The target is a DUF433 domain-containing protein from Cyanobacteriota.

Target sequence: MNKRTQLLEVIAALPEELVDQALNYVQMLQHPIQITPGVCGGQARIRNTRIPLWTLVSYRQQGAPDEELLANYPGLTAEDLSAAWHYYEQNPEQIDQEIAQDDLV

Starting nanobody, numbered sequentially along the chain: EVQLVESGGGLVKPGGSLRLSCAASGRTIQYGDVAWFRQAPGKEREFVSAIKFRGSTHYADSVKGRFTISRDNAKNSLYLQMNSLRAEDTAVYYCAAKPLLGDIRIPELYDYWGQGTLVTVSS

Predicted complex (target, then binder):
């Protein structure tokens, strides 16, 4: 039995009280960048952390390599950083504006 | 973990100058926001100056034009040049750093603090 089939069977057998939790987990695997009103001021963040994407992008723009970012933020993964860089590619104006606003505060 | 040690405080007459130094160890201060705060007797700790991670410098209105903040990444050190000192500048000066970028004026957002260096401006 392949892994996809096994996954579908496990999900189909989940008790109803666990379904929301499982759905959230799968959504985070597919979309590791989250936007939640009231969390990080509604700014895009990594999964369920309080780390805003603009912070990671700001460090990278100033030359911080991925391994240094992973060392400074325990709990982040290389996959998280790849997702952040891809999100920035798709939303450069949003993130650039957030970085620019940081200079004002 | 970062350790911060201030030096350069002392007694100086009004109109004089002092240069404060903050030596960091453990991690480089090149990444993150870094700042000077001060606390006079009986008062709350107040913002003096900061260098944001991307290099812009910021000053409290009360010190603007008289104080200059600078950073030497090779020496992992932060400096505050204080000119035209006044009695109201008398305080313990603290070096502070925060790896999580953001608002530089809120002391509670800073993770690392030095023990402070006393500056007394008096005739």
């Amino acid at each position: 039995m392949n892994k996809r089939t096994q996954l579908l069977e496990v999900i189909a057998a989940l008790p109803e009280e666990l379904v929301d939790q499982a759905l959230n987990y799968v959504q985070m695997l597919q979309h590791p960048i989250q936007i939640t009103p009231g969390v990080c001021g509604g700014q895009a963040r990594i999964r369920n952390t309080r780390i805003p994407l603009w912070t990671l992008v700001s460090y990278r723009q100033q030359g911080a390599p991925d391994e240094e970012l992973l060392a400074n933020y325990p709990g982040l993964t290389a996959e998280d950083l790849s997702a952040a860089w891809h999100y920035y590619e798709q939303n450069p104006e949003q993130i650039d504006q957030e970085i620019a606003q940081d200079d004002l505060v | 973990e970062v350790q911060l040690v201030e030096s350069g405080g002392g007694l100086v007459k009004p109109g004089g100058s002092l240069r404060l130094s903050c030596a960091a160890s453990g991690r480089t201060i090149q990444y993150g926001d870094v700042a000077w705060f001060r606390q006079a007797p009986g008062k709350e700790r107040e913002f003096v100056s900061a260098i944001k991670f991307r290099g812009s410098t910021h000053y409290a209105d009360s010190v603007k034009g008289r104080f200059t903040i600078s950073r030497d990444n090779a020496k992992n050190s932060l400096y505050l040049q204080m000119n035209s000192l006044r009695a109201e500048d008398t305080a313990v000066y603290y070096c502070a750093a925060k790896p999580l970028l953001g608002d530089i004026r809120i002391p509670e957002l800073y993770d690392y603090w030095g023990q402070g260096t006393l500056v007394t401006v008096s005739s």

Every structure and outcome here comes from computation, and none has been measured in an experiment.

## Candidate 1: K52Y and H58Y

With K52Y and H58Y, the binder's predicted hold on the target loosens. In the starting binder, Lys52 forms a salt bridge with target Asp102 and hydrogen bonds to its backbone, while His58 bonds to the backbone of target Asp103. Tyrosine cannot supply lysine's charge, which may explain the loss, but the variant has no reliable pose to inspect. The starting design stays.

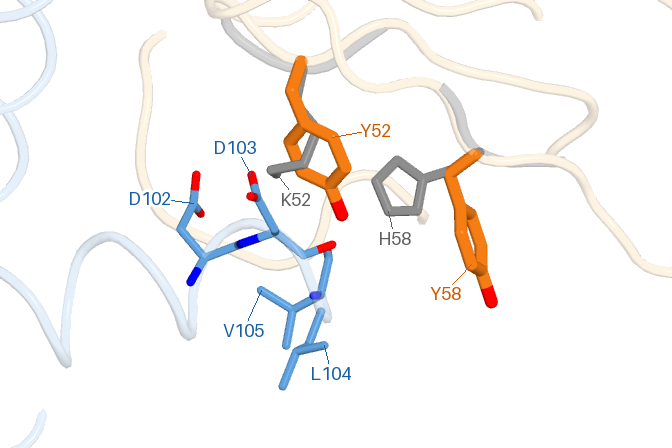
K52Y and H58Y laid onto the earlier pose, with old side chains gray, new ones orange and target Asp102 to Val105 blue. Each close-up shows one of several predicted models, with close polar atoms joined by dashes; only those that persist from model to model count as bonds in the text.

## Candidate 2: G32S and P99K

Swap in G32S and P99K and the nanobody ends up a stronger predicted binder. Its Ser32 makes no consistent contact, while the backbone hydrogen bond from position 99 moves from target Tyr59 to Tyr73. Replacing proline frees a backbone NH and relaxes the loop, which may improve the fit, though either substitution could be responsible. Both are carried forward.

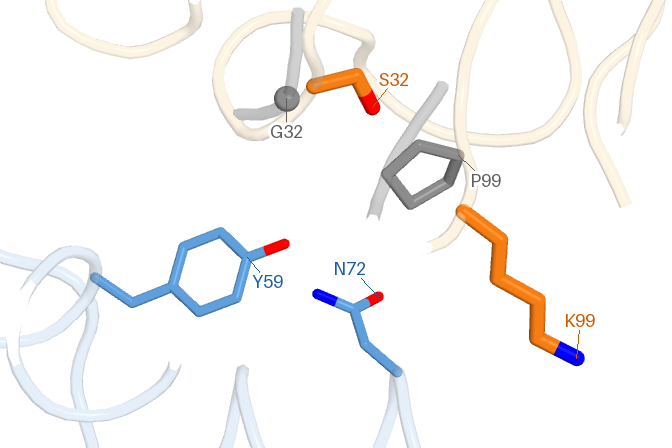
P99K and G32S beside target Tyr59 and Asn72.

## Candidate 3: F53N and D103Y

Introducing F53N and D103Y into the binder greatly raises its predicted affinity. Its Phe53 lies against target Ser58, Tyr59 and Gln62, whereas the smaller Asn53 hydrogen bonds to Ser58. Binder Tyr31 now reaches target Gln62 and Gly63, perhaps using the vacated space, and the new Tyr103 rests on target Val105. Although binder Arg54 loses hydrogen bonds, this becomes the best design so far.

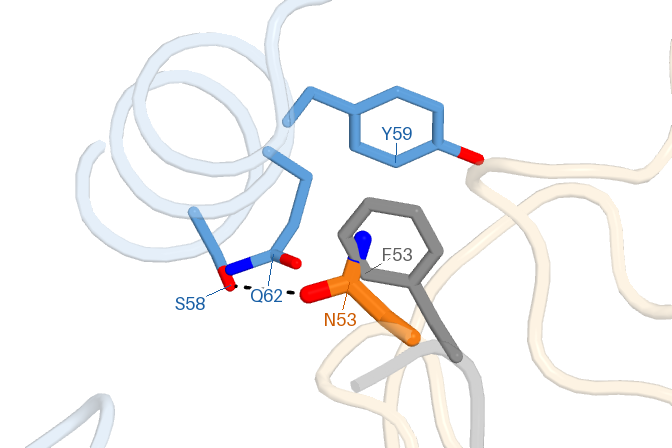
F53N beside target Ser58, Tyr59 and Gln62.

## Candidate 4: K52H and G102F

Let's talk about K52H and G102F. They badly hurt predicted binding. Both original residues hydrogen bond to target Asp102. Histidine is a shorter, mostly neutral stand-in for lysine, and phenylalanine may crowd the loop, but the pose is too uncertain to confirm either idea. Neither is kept.

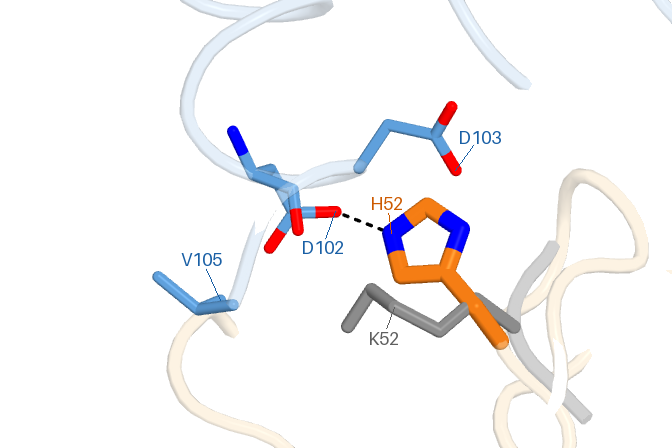
K52H beside target Asp102, Asp103 and Val105.

## Candidate 5: H58R and Y103D

The H58R and Y103D changes help predicted binding. Binder Arg58 keeps histidine's hydrogen bond to the backbone of target Asp103, adds one to Val105 and leans against that residue. A long, positive side chain plausibly suits this acidic end of the target.

Binder position 103 returns to aspartate and gives up its packing, so the tyrosine seems dispensable. Meanwhile, binder Arg54 regains bonds to target Ser58 and Gln61. Both substitutions are kept.

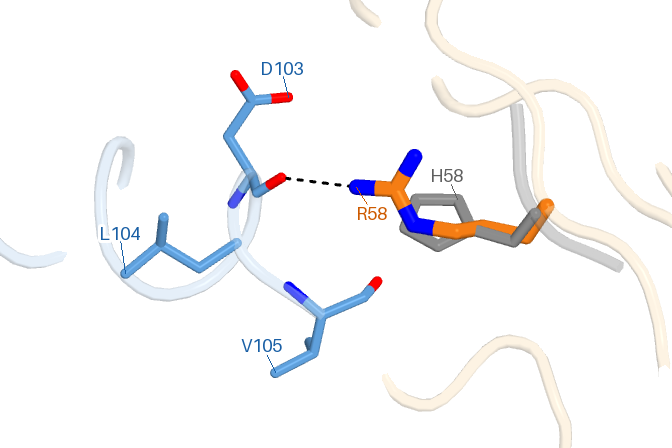
H58R beside target Asp103, Leu104 and Val105.

## Candidate 6: R54N and L101T

If R54N and L101T are tested, they should come out far behind the best design so far. Binder Arg54 bonds to target Ser58 and Gln61, and binder Leu101 nestles against target Trp54, Thr55 and Tyr59. No dependable pose emerges, but the shorter replacements probably sacrifice reach and hydrophobic contact. Both are dropped.

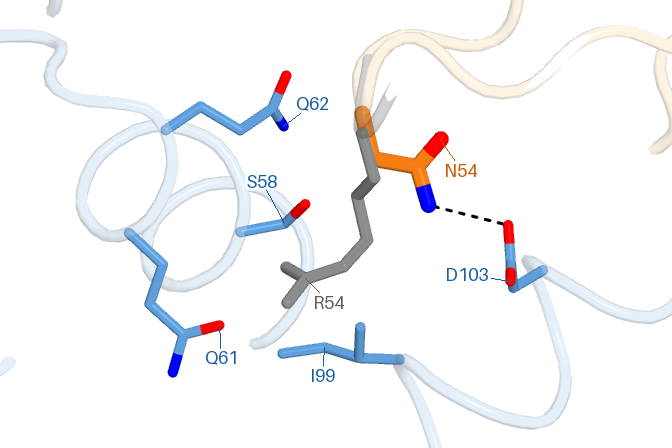
R54N beside target Ser58, Gln61, Gln62 and Ile99.

## Candidate 7: K99H and L100W

With K99H and L100W, the binder's modelled grip loosens sharply. Its Lys99 now makes backbone hydrogen bonds to target Tyr59, Asn72 and Tyr73, and His99 loses the one to Asn72. Binder Trp100 covers the same target residues as leucine, Ile51 and Tyr73, so its bulk wins no new partner. The rings may shift the loop unfavorably, and neither is retained.

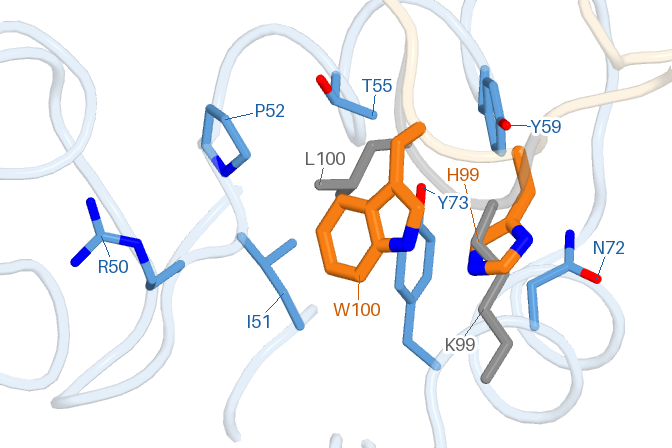
K99H and L100W beside target Ile51, Tyr59, Asn72 and Tyr73.

## Candidate 8: K99M and I104L

Swap in K99M and I104L and the nanobody is expected to be a much weaker binder. Its Met99 lies against target Asn72 and Tyr73 but loses the backbone bond to Asn72. Binder position 104 only grazes target Val105 either way. Methionine resembles lysine in shape, so the missing charge might matter, although the pair cannot be separated. Both are discarded.

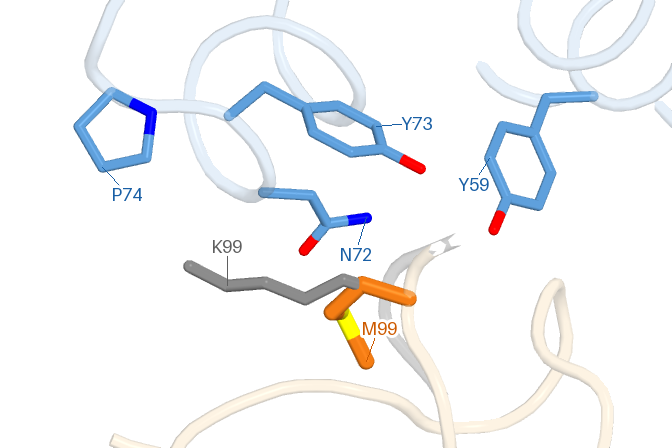
K99M beside target Tyr59, Asn72, Tyr73 and Pro74.

## Candidate 9: T28A and S32G

Introducing T28A and S32G lowers the binder's computed affinity. Before and after, these positions merely brush target Glu68 and Tyr59, respectively, so their own contacts don't explain the result. Binder Lys99 loses its bond to target Asn72, hinting at an indirect effect on loop shape. The binder keeps Thr28 and Ser32.

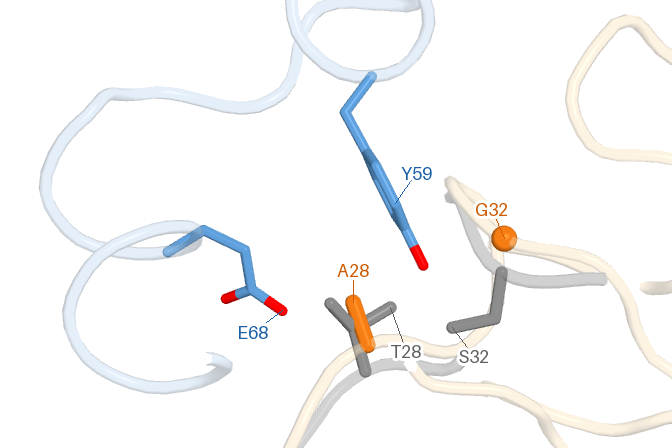
S32G and T28A beside target Tyr59 and Glu68.

## Candidate 10: K99Y and G102R

Let's talk about K99Y and G102R. They do major harm to modelled binding. Binder Tyr99 touches target Asn72 but lacks the backbone bond to it. Binder Arg102 finds no stable partner despite the nearby target Asp102, a reminder that opposite charges also need suitable geometry. Neither goes forward.

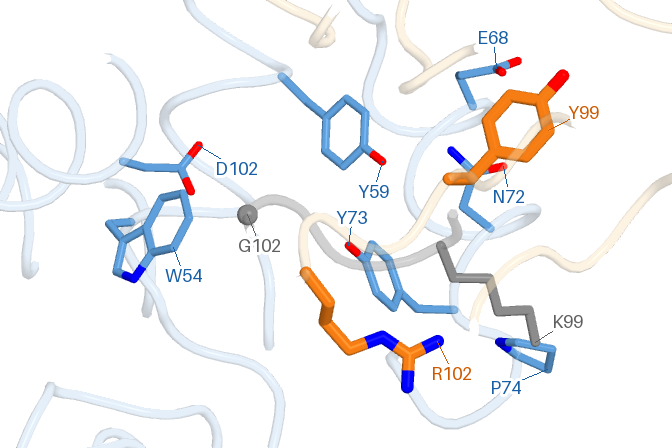
K99Y and G102R beside target Trp54, Tyr59, Asn72, Tyr73 and Asp102.

## Candidate 11: N53F and K99P

The N53F and K99P changes, both returns to starting residues, hurt predicted binding severely. Binder Phe53 trades the hydrogen bond to target Ser58 for broader packing. Binder Pro99 loses the backbone bonds to target Tyr59, Asn72 and Tyr73. Extra packing apparently cannot repay those polar losses, so Asn53 and Lys99 stay.

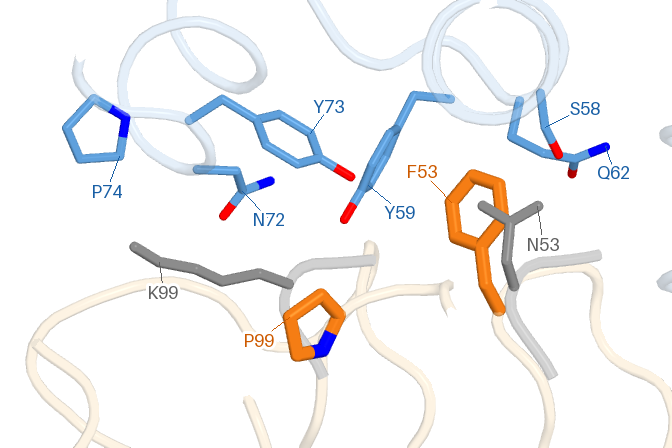
N53F and K99P beside target Ser58, Tyr59, Gln62, Asn72 and Tyr73.

## Candidate 12: R58H and L101G

If R58H and L101G are tested, they should trail the best design so far by a wide margin. Binder His58 loses arginine's bonds to target Asp103 and Val105, while Gly101 has no side chain to cover target Trp54, Thr55 and Tyr59. Either loss could drive the decline, and the pair is set aside.

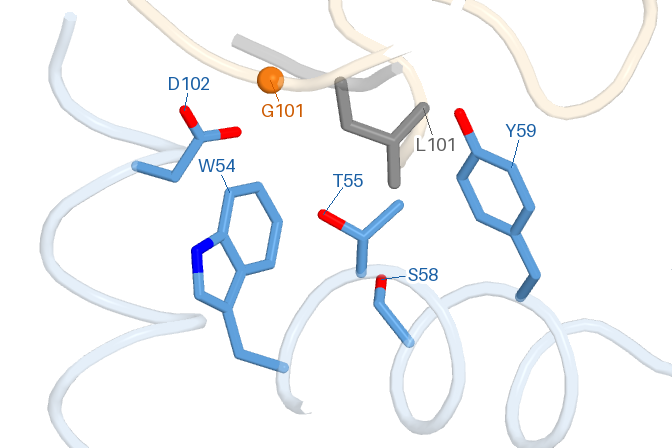
L101G beside target Trp54, Thr55 and Tyr59.

## Candidate 13: R54S and K99D

With R54S and K99D, the predicted hold on the target becomes far looser, and the binder cannot be placed reliably. Serine probably cannot span target Ser58, Gln61 and Ile99 as arginine does. Aspartate reverses the charge at binder position 99, which may suit this acidic target poorly. Neither is adopted.

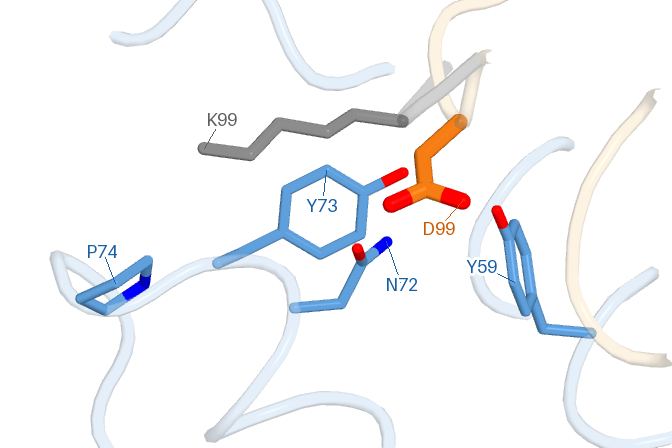
K99D laid onto the earlier pose, beside target Tyr59, Asn72 and Tyr73.

## Candidate 14: R58H and L101A

Swap in R58H and L101A and the nanobody ends up a far weaker predicted binder. Its Ala101 still meets target Trp54 but no longer covers Thr55 or Tyr59, and its His58 again lacks arginine's bonds to the target's tail. A methyl group appears insufficient to rescue this combination. The binder keeps Arg58 and Leu101.

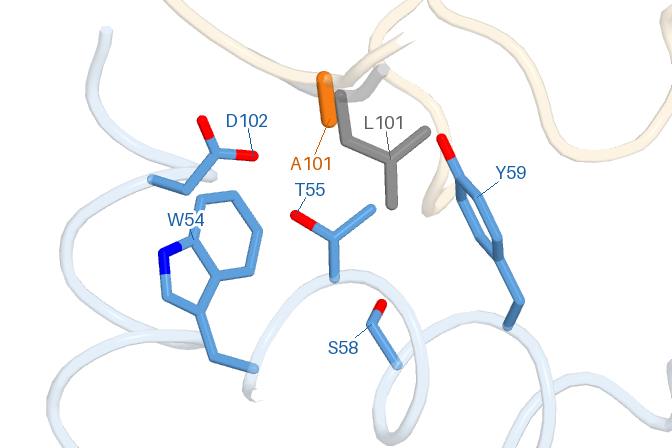
L101A beside target Trp54, Thr55 and Tyr59.

## Candidate 15: R58W and G102F

Introducing R58W and G102F steeply lowers the binder's expected affinity. Tryptophan is unlikely to reproduce arginine's bonds to target Asp103 and Val105, and phenylalanine adds bulk where glycine skims target Trp54 and Asp102. Without a trustworthy pose, both explanations remain guesses. The pair is dropped.

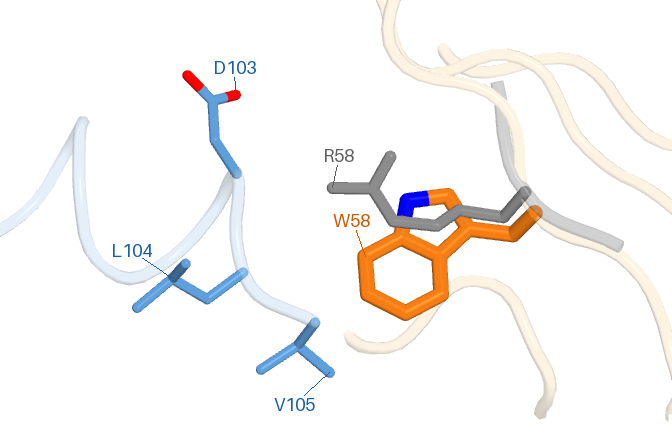
R58W beside target Asp103, Leu104 and Val105.

## Candidate 16: Y31L and L100P

Let's talk about Y31L and L100P. They greatly weaken predicted binding. Binder Tyr31 spreads across target Tyr59, Gln62, Gly63, Ala64 and Glu68, with a hydrogen bond to the Gly63 backbone. Leucine lacks its ring and hydroxyl, while proline may bend the loop away from target Ile51 and Tyr73. The new pose is unresolved, and neither substitution stays.

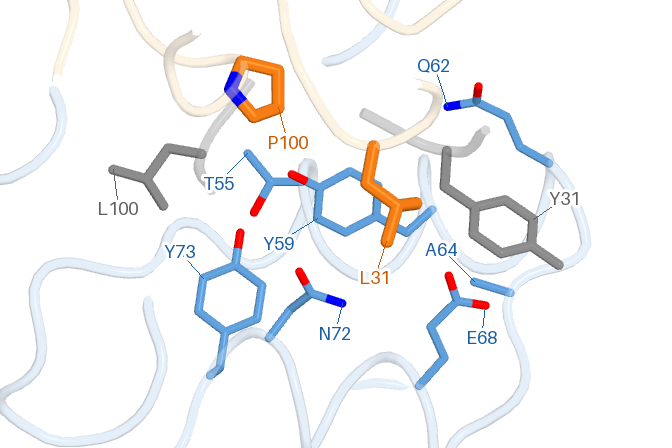
Y31L and L100P beside target Tyr59, Gln62, Ala64, Glu68 and Tyr73.

## Candidate 17: Y31M and K98N

The Y31M and K98N changes hurt computed binding heavily. Flexible methionine probably cannot replace tyrosine's broad contact around target Gly63. Binder Lys98 hardly meets target Tyr59, though it might support the loop. No convincing pose is available to settle the matter, and both are discarded.

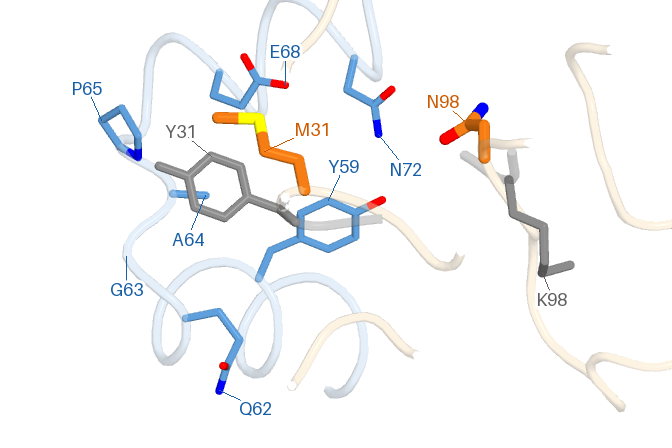
Y31M and K98N laid onto the earlier pose, beside target Tyr59, Gln62, Gly63 and Glu68.

## The overall best design

Candidate 5 is the overall best. It differs from the start by G32S, F53N, H58R and P99K, and is predicted to bind far better, with a confidently modelled interface.

Its sequence: EVQLVESGGGLVKPGGSLRLSCAASGRTIQYSDVAWFRQAPGKEREFVSAIKNRGSTRYADSVKGRFTISRDNAKNSLYLQMNSLRAEDTAVYYCAAKKLLGDIRIPELYDYWGQGTLVTVSS

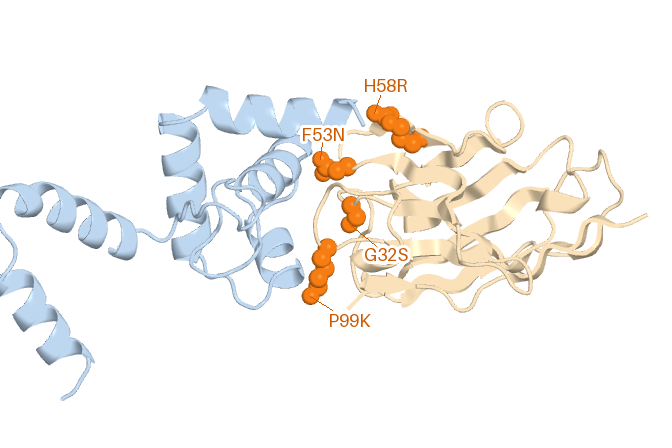
The final complex, with the target pale blue, the binder pale orange and side chains that differ from the start as orange spheres.

## What this target wants

Because the substitutions come in pairs, preferences at single positions are inferences. At the target's acidic tail, Asp102 to Val105, the predictions favor long, positive hydrogen bond donors: binder Lys52 and Arg58. Around target Ser58 and Gln61, they favor a small, polar Asn53 next to a far-reaching Arg54.

The favored packing comes from binder Tyr31 around target Gly63, Leu100 on target Ile51 and Tyr73, and Leu101 on target Trp54, Thr55 and Tyr59. At binder position 99, lysine is the only residue tried that supports backbone bonds to target Tyr59, Asn72 and Tyr73 together. Binder Ser32 may help indirectly, and Arg27, never varied, forms a salt bridge with target Glu68.

The predictions argue against aromatic rings at binder positions 52, 53 and 58, shorter side chains at 54 and 101, proline at 99 or 100, bulk in place of Gly102, and giving up Tyr31 or Lys99.